# Shaping a minibinder for an Aspergillus transcription factor domain

Let's begin with an arginine, a long, positively charged side chain on a target helix, surrounded by largely hydrophobic surface. It belongs to a transcription factor domain-containing protein from Aspergillus, of which we may be seeing just one domain.

Here is the target: MLFFSPDPSANLSLIPHLESSALTLLSCIYFPDPSYAPTILPPTTEAKQDFWTSWIFQESARRTVLFAFYLIQLHRLVQGERNLVCDGSLGLVHSWYLSAYLWEAQDAGEFGEAWMEKDHFVVGQLNFGRVLTEARAGDVDVFGRMLLGAIL

And here is our 90-residue starting minibinder: LPFFFLLFLLKNLSVSDQILFATASAIALIKWIEENGSEVEDAEEFERKFDFAERVYAESDDEDDEEFNRVALELMKRARELFRRVRRRR

This is the structural model for those sequences.
């Protein structure tokens, strides 16, 4: 199903609700700090499972809010607004993981291996840090690839 | 409720939808460059961002996304050429 309705006025009525919902969800998430060493995985299988489940929820929320603001910006572009970057709404998601191996892990074991062995590429607000020199194509999932032009 | 819908859509985007969003991202970047590119303080850092983006699209080996990566790479190269053109006219 396409995001774009053939009725543009229907899309206009949805934008304020989408923005409001994104702001609400934004208040419920935390943002990783790329300057800190990664959290040490807990030692037991059960605790590793809980850590992964919590991380997936947080990263899913971050990506959902980021995508919602991206859609709002795209809508404004289609409507001919000139200053697409000025409101800074994409920057309200202060940071998120540009780390395909973490995001795409199928179970806690895969996640734990990636957590320990793969780079944690935390990005946000044009702050790419190590990513510009160290990340390879395999480190960037489809979500990251779709948004590169908007987040640069 | 709407959040679960958006997450589902993110996980189920078609290749044509991916191309649409990559195109939209590139258009936004191109417009930003037209308006601001001559005034970027650190042009070498911006060039490093282009290097990264082109590396990502050119070196992806995901066969399912080959068309997407090709289109996205072409658009990023055009944005980069515009950036260089805008900087030359200062």
């Amino acid at each position: 199903m396409l995001f774009f309705s053939p009725d543009p006025s229907a899309n206009l009525s949805l934008i304020p609700h989408l923005e409001s919902s994104a702001l609400t969800l934004l208040s419920c998430i935390y943002f990783p700090d790329p300057s800190y060493a990664p959290t040490i995985l807990p030692p037991t299988t059960e605790a590793k499972q809980d850590f992964w489940t919590s991380w997936i929820f947080q990263e899913s929320a971050r990506r959902t809010v980021l995508f919602a603001f991206y859609l709002i910006q795209l809508h404004r572009l289609v409507q001919g607004e000139r200053n697409l970057v000025c409101d800074g709404s994409l920057g309200l998601v202060h940071s998120w993981y540009l780390s395909a191996y973490l995001w795409e892990a199928q179970d806690a074991g895969e996640f734990g291996e990636a957590w320990m062995e793969k780079d944690h590429f935390v990005v946000g607000q044009l702050n790419f840090g190590r990513v510009l020199t160290e990340a390879r194509a395999g480190d960037v999932d489809v979500f990251g690839r779709m948004l590169l032009g908007a987040i640069l | 409720l709407p959040f679960f819908f958006l997450l589902f859509l993110l996980k189920n985007l078609s290749v044509s939808d991916q191309i649409l969003f990559a195109t939209a991202s590139a258009i936004a970047l191109i417009k930003w460059i037209e308006e601001n590119g001559s005034e970027v303080e650190d042009a070498e850092e911006f060039e490093r961002k282009f290097d990264f983006a082109e590396r990502v699209y050119a070196e992806s080996d995901d066969e399912d996304d080959e068309e997407f990566n090709r289109v996205a790479l072409e658009l990023m190269k055009r944005a980069r050429e515009l950036f260089r053109r805008v900087r030359r006219r200062r």

That arginine is the target's Arg145, and binder helices 3 and 4 gather around it. Every structure and binding outcome I describe is computed rather than measured. Each trial mutates the running best, initially the starting design.

## The arginine and the surrounding surface

Trial 1 is Tyr57Arg, in binder helix 3. The tyrosine lies against target Arg145 and Leu148 and hydrogen-bonds to the Arg145 backbone. The mutation is predicted to destabilize the complex severely. No reliable pose emerges, but replacing an aromatic ring with a positive charge beside Arg145 plausibly costs packing and adds repulsion.

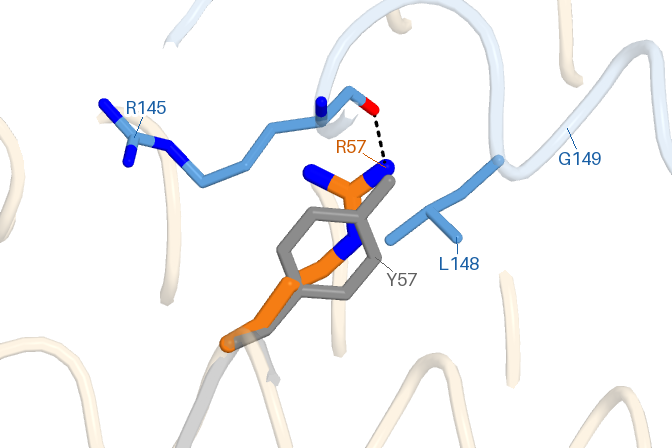
Tyr57Arg, with the old side chain gray, the new one orange, and target Arg145, Leu148 and Gly149 blue. Only one of the repeated predictions is pictured each time, with dashes for its possible hydrogen bonds; the text counts only contacts that most of the models share.

Trial 2 combines Pro2Phe/Phe3Tyr/Lys49Pro. Binder Pro2 grazes target Ser21, binder Phe3 rests on target Leu25 and Thr64, and binder Lys49 on target Leu132 and Leu152. By the model, this variant is far less likely to bind. Its placement is uncertain. Proline could disrupt helix 3, though any of the mutations might contribute.

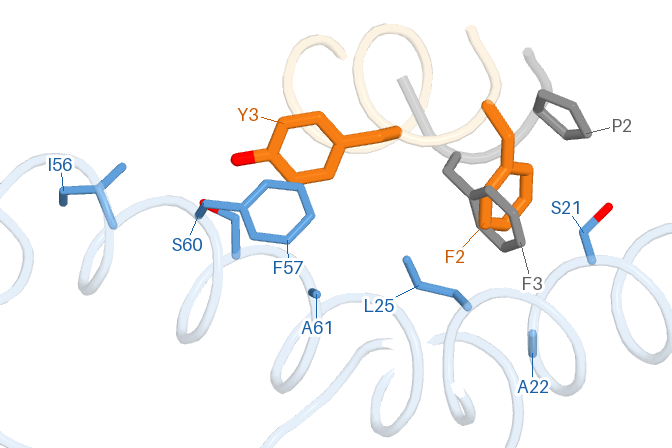
Phe3Tyr and Pro2Phe, with target residues including Ser21, Leu25, Ile56 and Phe57.

Trial 3 is Phe5Met/Gln18His/Ala22Ser. In that order, the original residues touch target Met1, meet target Val142 and Met146, and brush Met146. Expected affinity is about unchanged. The methionine finds no lasting partner, the histidine keeps only Val142, and the serine makes glancing contacts, so the lost packing may matter little.

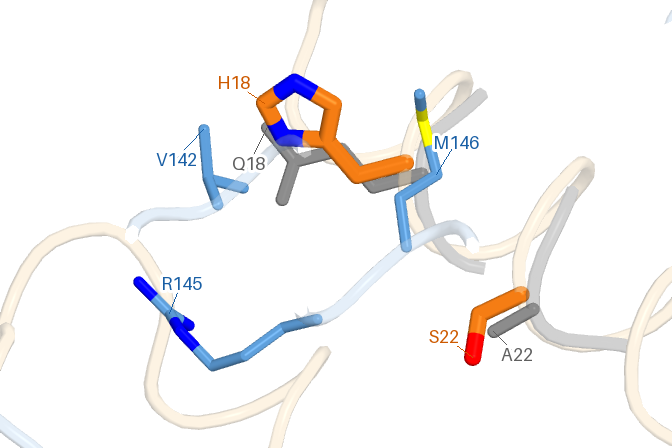
Gln18His and Ala22Ser beside target Val142, Arg145 and Met146.

In trial 4 we have Lys31Tyr/Phe52Tyr/Asp65Tyr. The lysine touches target Leu77, the phenylalanine sits against target Leu98, Val131 and Leu132, and the aspartate forms a salt bridge with target Arg145. We expect a much weaker binder. There is no dependable pose to inspect, but one suspect is the hydroxyl added at binder position 52, among hydrophobic neighbors.

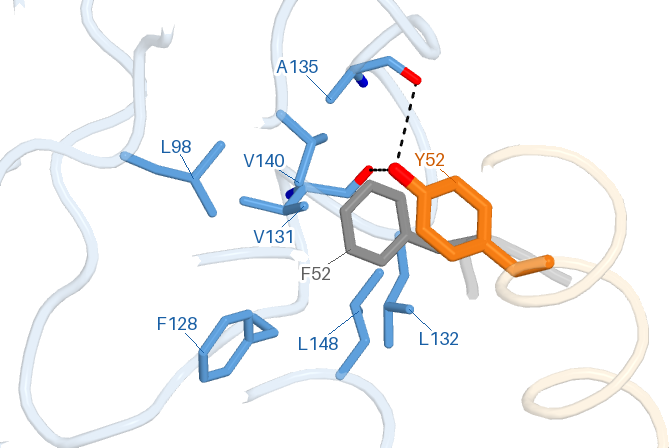
Phe52Tyr among target residues including Leu98, Val131, Leu132 and Leu148.

## The faces of helices 2 and 3

Trial 5, Ser25Val, changes a helix 2 serine that touches target Gly149 and hydrogen-bonds to target Tyr70 and the Met146 backbone. The complex is predicted to be about as stable as before. Valine settles against target Leu74, Gly149 and Ala150, so hydrophobic packing seems to offset the lost hydrogen bonds.

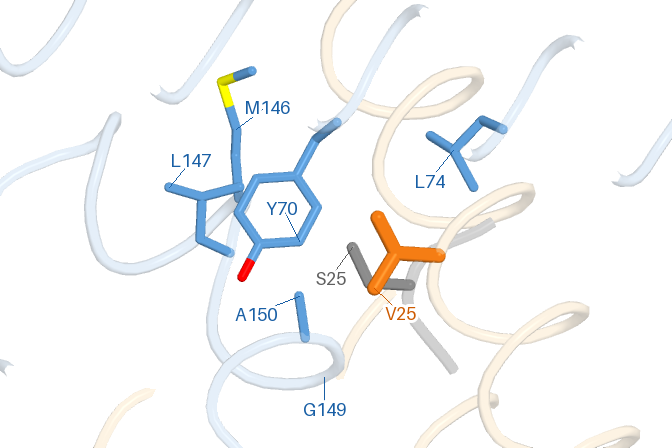
Ser25Val with target residues including Tyr70, Leu74, Gly149 and Ala150.

Trial 6 brings Glu45Arg/Phe46Val/Val56Phe to helix 3. The glutamate has no consistent target partner, the phenylalanine skims target Leu152, and the valine nestles among target Val140, Arg145 and Leu148. The set is expected to reduce affinity sharply. It yields no trustworthy pose, perhaps because a ring is too bulky for that valine's space.

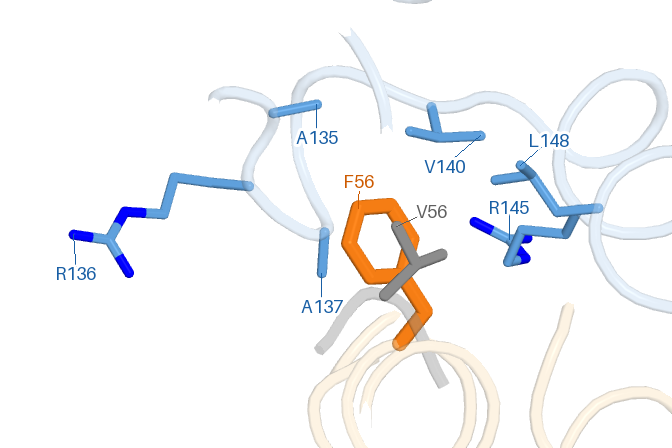
Val56Phe with target residues including Val140, Arg145 and Leu148.

Trial 7 is Trp32Tyr/Lys49Glu/Phe52Val. The tryptophan makes no sustained target contact, while the lysine and phenylalanine both lean on the patch around target Leu132. Binding becomes far less likely, by the model, and the pose is unresolved. Shrinking binder residue 52 may leave that patch poorly covered, but this trial cannot separate the mutations.

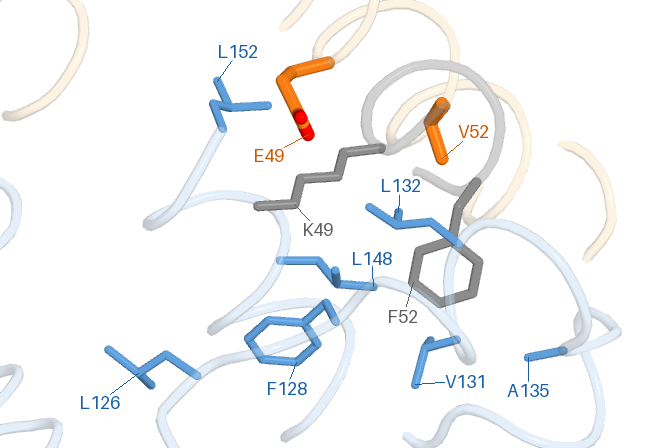
Phe52Val and Lys49Glu near target Val131, Leu132, Leu148 and Leu152.

For trial 8, take Phe3Ile/Arg55Ser/Tyr57Arg. Binder Phe3 contacts target Leu25 and Thr64, binder Arg55 hydrogen-bonds to the target backbone at Leu132 and Ala135, and the tyrosine holds target Arg145. The prediction is a greatly destabilized complex with no credible arrangement. Tyr57Arg does that alone, so we learn little about its companions.

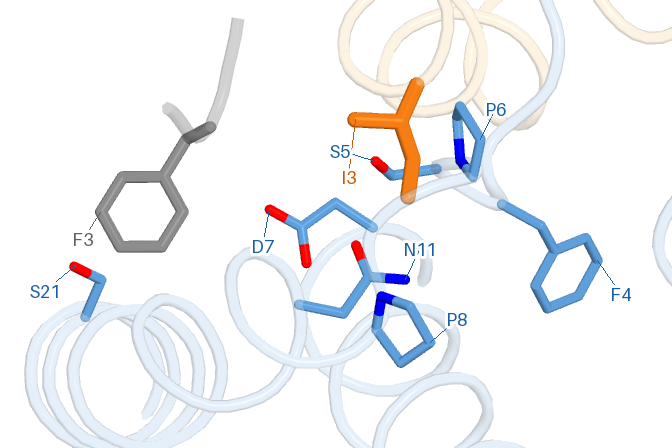
Phe3Ile, laid onto the earlier design's pose, with target residues including Phe4, Pro6 and Ser21.

Trial 9 is Ser25Asn/Tyr57Arg/Asp62Val. The serine bonds to target Tyr70, the tyrosine lies along target Arg145, and the loop aspartate just reaches that arginine. This is expected to be a far weaker binder. It cannot be placed reliably, and again Tyr57Arg could suffice as the explanation.

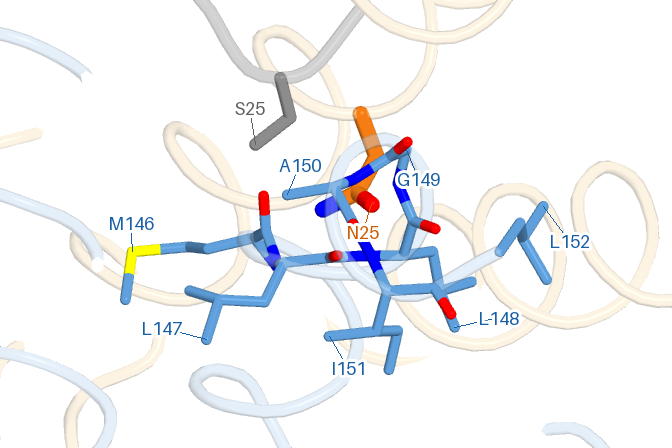
Ser25Asn, laid onto the earlier design's pose, with target Met146 through Leu152.

Trial 10, Leu20Arg, replaces a helix 2 leucine resting on target Phe4. Predicted affinity hardly moves, and the starting design remains the running best. Arginine also rests on Phe4, its aliphatic stem presumably standing in for leucine.

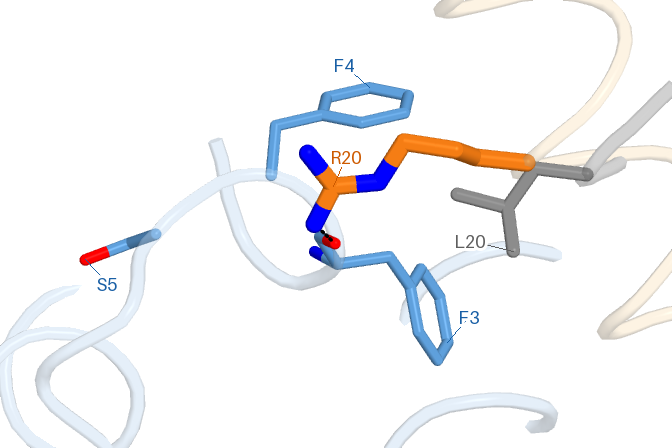
Leu20Arg beside target Phe3, Phe4 and Ser5.

## The aromatic contacts

Trial 11 combines Leu7Tyr/Leu13Met/Leu29Gln. These leucines, in helix 1, the following loop and helix 2, touch target Trp103, Met146 and Gly149 respectively. Together the mutations are predicted to stabilize the complex, and this becomes the running best.

The tyrosine keeps Trp103 and adds target Ile56 and Ser60. The methionine spans target Phe67 and Met146, while the glutamine hydrogen-bonds to the Gly149 backbone and touches target Leu152. Longer reach and a new polar contact probably outweigh the backbone hydrogen bonds lost by binder Phe21 and Ser25, but no single mutation can claim the gain.

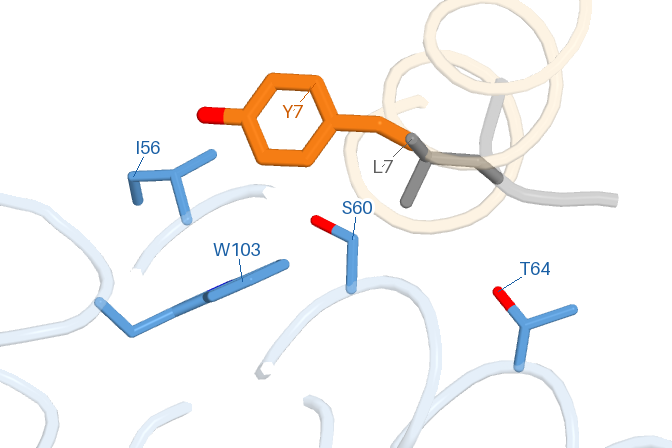
Leu7Tyr with target Ile56, Ser60, Thr64 and Trp103.

On that background, trial 12 is Gln18Leu/Phe21Leu/Ser60Asp. The glutamine now only grazes target Val142 and Met146. The phenylalanine sits among target Phe67, Tyr70, Leu71, Leu74 and Met146, and the loop serine touches target Arg145. Affinity is expected to be greatly reduced. Binder Leu18 meets Val142 and binder Asp60 forms a salt bridge with Arg145, but binder Leu21 falls short of Leu71 and Leu74. An underfilled pocket is a plausible cause.

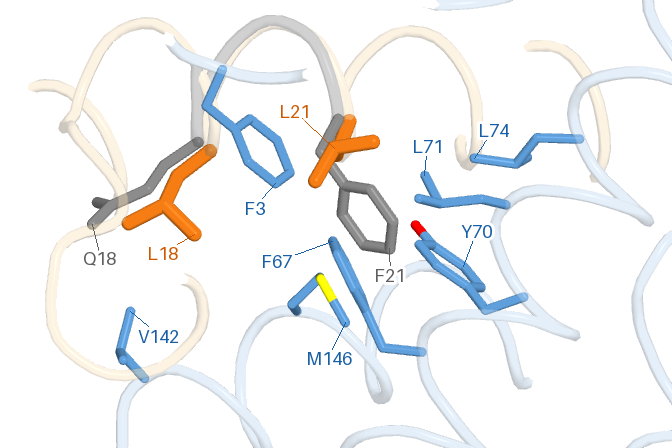
Phe21Leu and Gln18Leu with target residues including Phe67, Tyr70, Leu71, Leu74 and Val142.

Trial 13 is Ser25Asn/Phe52Gln/Ser60Val. Binder Ser25 bonds to target Tyr70, the phenylalanine covers target Val131, Leu132, Ala135 and Leu148, and binder Ser60 meets target Arg145. The model makes this variant much less likely to bind and offers no firm pose. A polar amide at binder position 52 may suit that hydrophobic patch poorly, although the other mutations remain suspects.

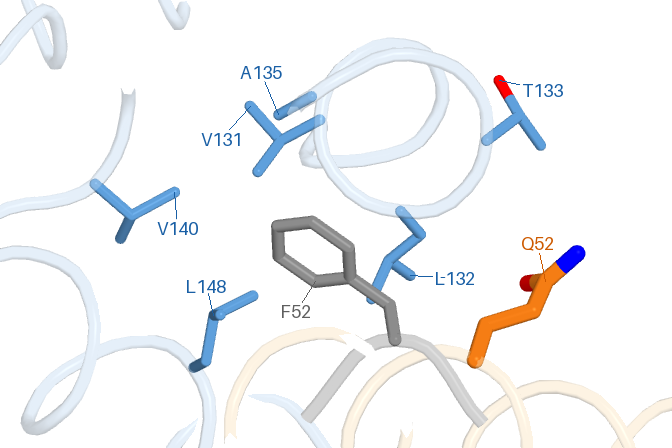
Phe52Gln with target residues including Val131, Leu132, Ala135 and Leu148.

## The loop beside the arginine

Trial 14 is Leu6Arg/Ser60Lys/Asp65Phe. The leucine lies on target Thr64 and the serine on target Arg145, while the aspartate pairs with Arg145 and touches target Val142. The result is expected to be a weaker binder.

The pose shifts. Binder Arg6 bonds to the target backbone at Trp103 and Ala105, and binder Tyr7 loses target Ile56 and Trp103. The new phenylalanine meets target Val142 and Met146, and the lysine puts positive charge close to Arg145. Both repulsion and the altered seating of helix 1 may contribute.

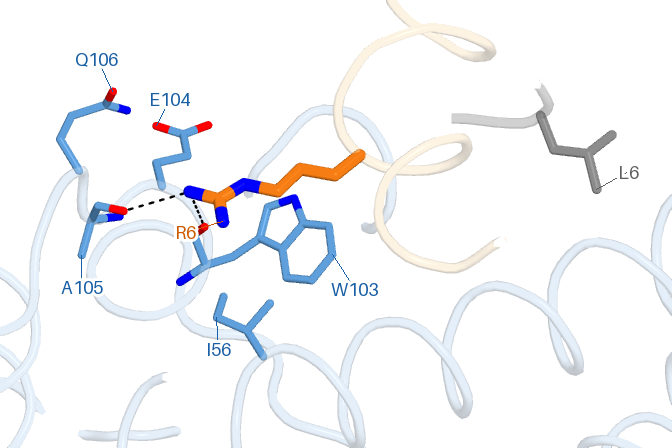
Leu6Arg, with the old binder laid onto the new pose, near target Ile56, Trp103 and Ala105.

Trial 15 is Asp65His alone, changing that same loop partner of target Val142 and Arg145. It is expected to enhance affinity, and we carry it forward. Histidine keeps Val142 and gives up the salt bridge, while binder Asp62 and Asn69 gain packing against Arg145. Perhaps histidine suits the valine's surface better and lets its neighbors settle around the arginine, though the contacts do not fully explain the gain.

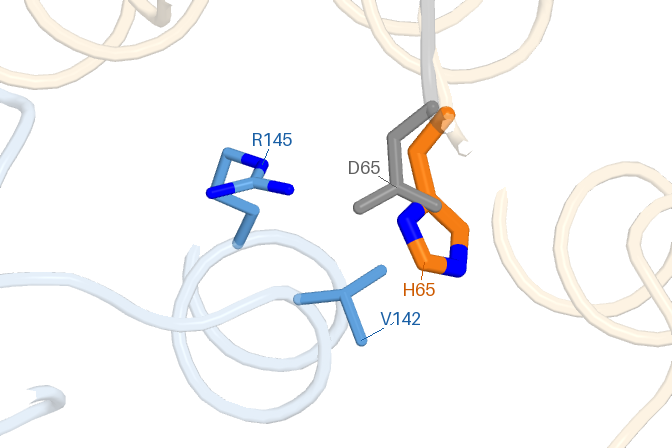
Asp65His beside target Val142 and Arg145.

## Around the target's Leu74 and C-terminal stretch

Trial 16, Ala24Leu, enlarges a helix 2 residue touching target Leu74. By the model, binding is about equally likely, so alanine stays. Leucine adds target Phe3, but binder Asn69 loses its packing on target Arg145, and the changes may cancel.

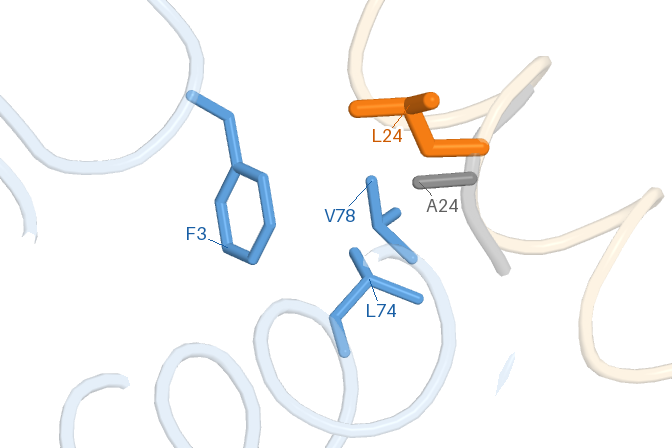
Ala24Leu with target Phe3, Leu74 and Val78.

Trial 17 combines Gln18Leu/Gln29Lys/Ala53Leu. Binder Gln18 contacts target Met146, binder Gln29 by now only brushes target Gly149 and Leu152, and the alanine touches target Leu148. We expect a stronger binder, and it becomes the running best.

Binder Leu18 covers target Val142 and Met146, the lysine hydrogen-bonds to the Gly149 backbone, and binder Leu53 extends across Leu148, Gly149 and Leu152. Fuller hydrophobic coverage and a renewed backbone bond are likely reasons, with the credit belonging to the set.

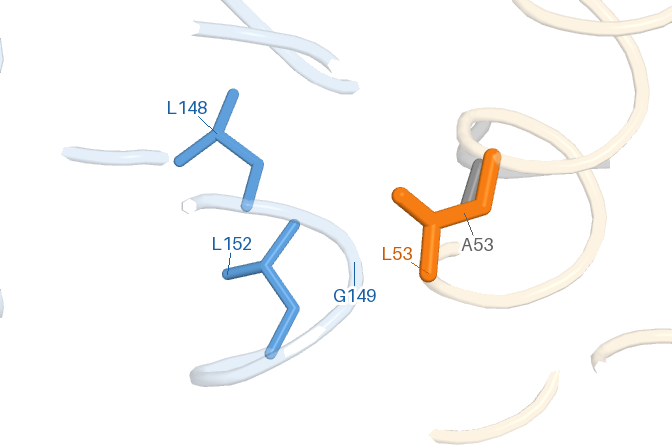
Ala53Leu with target Leu148, Gly149 and Leu152.

Trial 18 is Leu20Arg/Lys49Glu/Tyr57Phe. The leucine touches target Phe4, the lysine target Leu132 and Leu152, and the tyrosine packs against target Arg145 and bonds to its backbone. Predicted stability is essentially unchanged, and the running best stands. The new arginine has no steady partner, the glutamate keeps both target leucines, and the phenylalanine retains Arg145 without the hydrogen bond. That suggests the ring matters more than the hydroxyl at binder position 57.

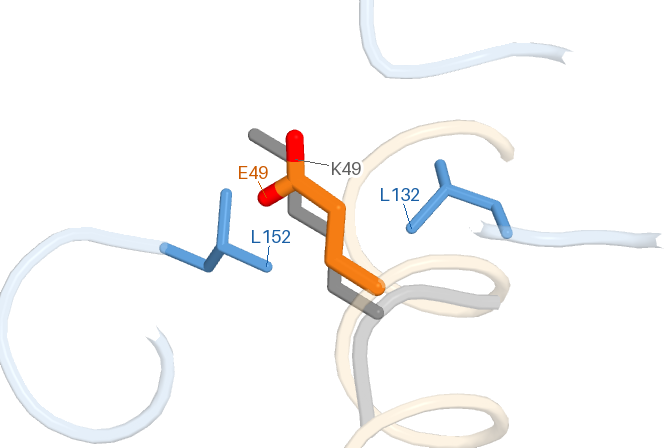
Lys49Glu beside target Leu132 and Leu152.

## The whole interface

The overall best comes from trial 17 and carries Leu7Tyr/Leu13Met/Gln18Leu/Leu29Lys/Ala53Leu/Asp65His. Its interface is modelled with confidence, and it is expected to be a far stronger binder than the start.

Here is its sequence: LPFFFLYFLLKNMSVSDLILFATASAIAKIKWIEENGSEVEDAEEFERKFDFLERVYAESDDEDHEEFNRVALELMKRARELFRRVRRRR

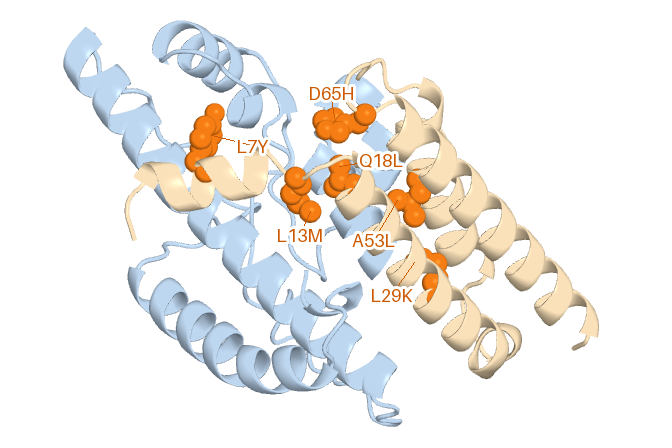
The whole final complex, with the target pale blue, the binder pale orange, and side chains that differ from the start as orange spheres.

So what does this target want? The predictions favor broad hydrophobic coverage. Binder Tyr7 lies against target Ile56 and Trp103, binder Met13 and Leu18 flank target Met146, and binder Phe21 fills the pocket at target Phe67, Tyr70 and Leu71. On helix 3, Phe52 and Leu53 cover target Leu132, Leu148 and Leu152, alongside the binder's compact Val56. Hydrogen-bond donors at binder positions 11, 29 and 55 reach the target backbone.

Around target Arg145, the predictions favor an aromatic ring at binder position 57 and histidine over aspartate at 65, with binder Asp62 supplying a salt bridge. They are more permissive at binder positions 20, 24 and 25, accepting arginine, leucine and valine respectively.

They argue most clearly against arginine at binder position 57. More tentatively, since these mutations only appear in combinations, they suggest avoiding lysine at 60, proline within helix 3, a bulky ring at 56, a smaller residue at 21, and replacement of the binder's Phe52.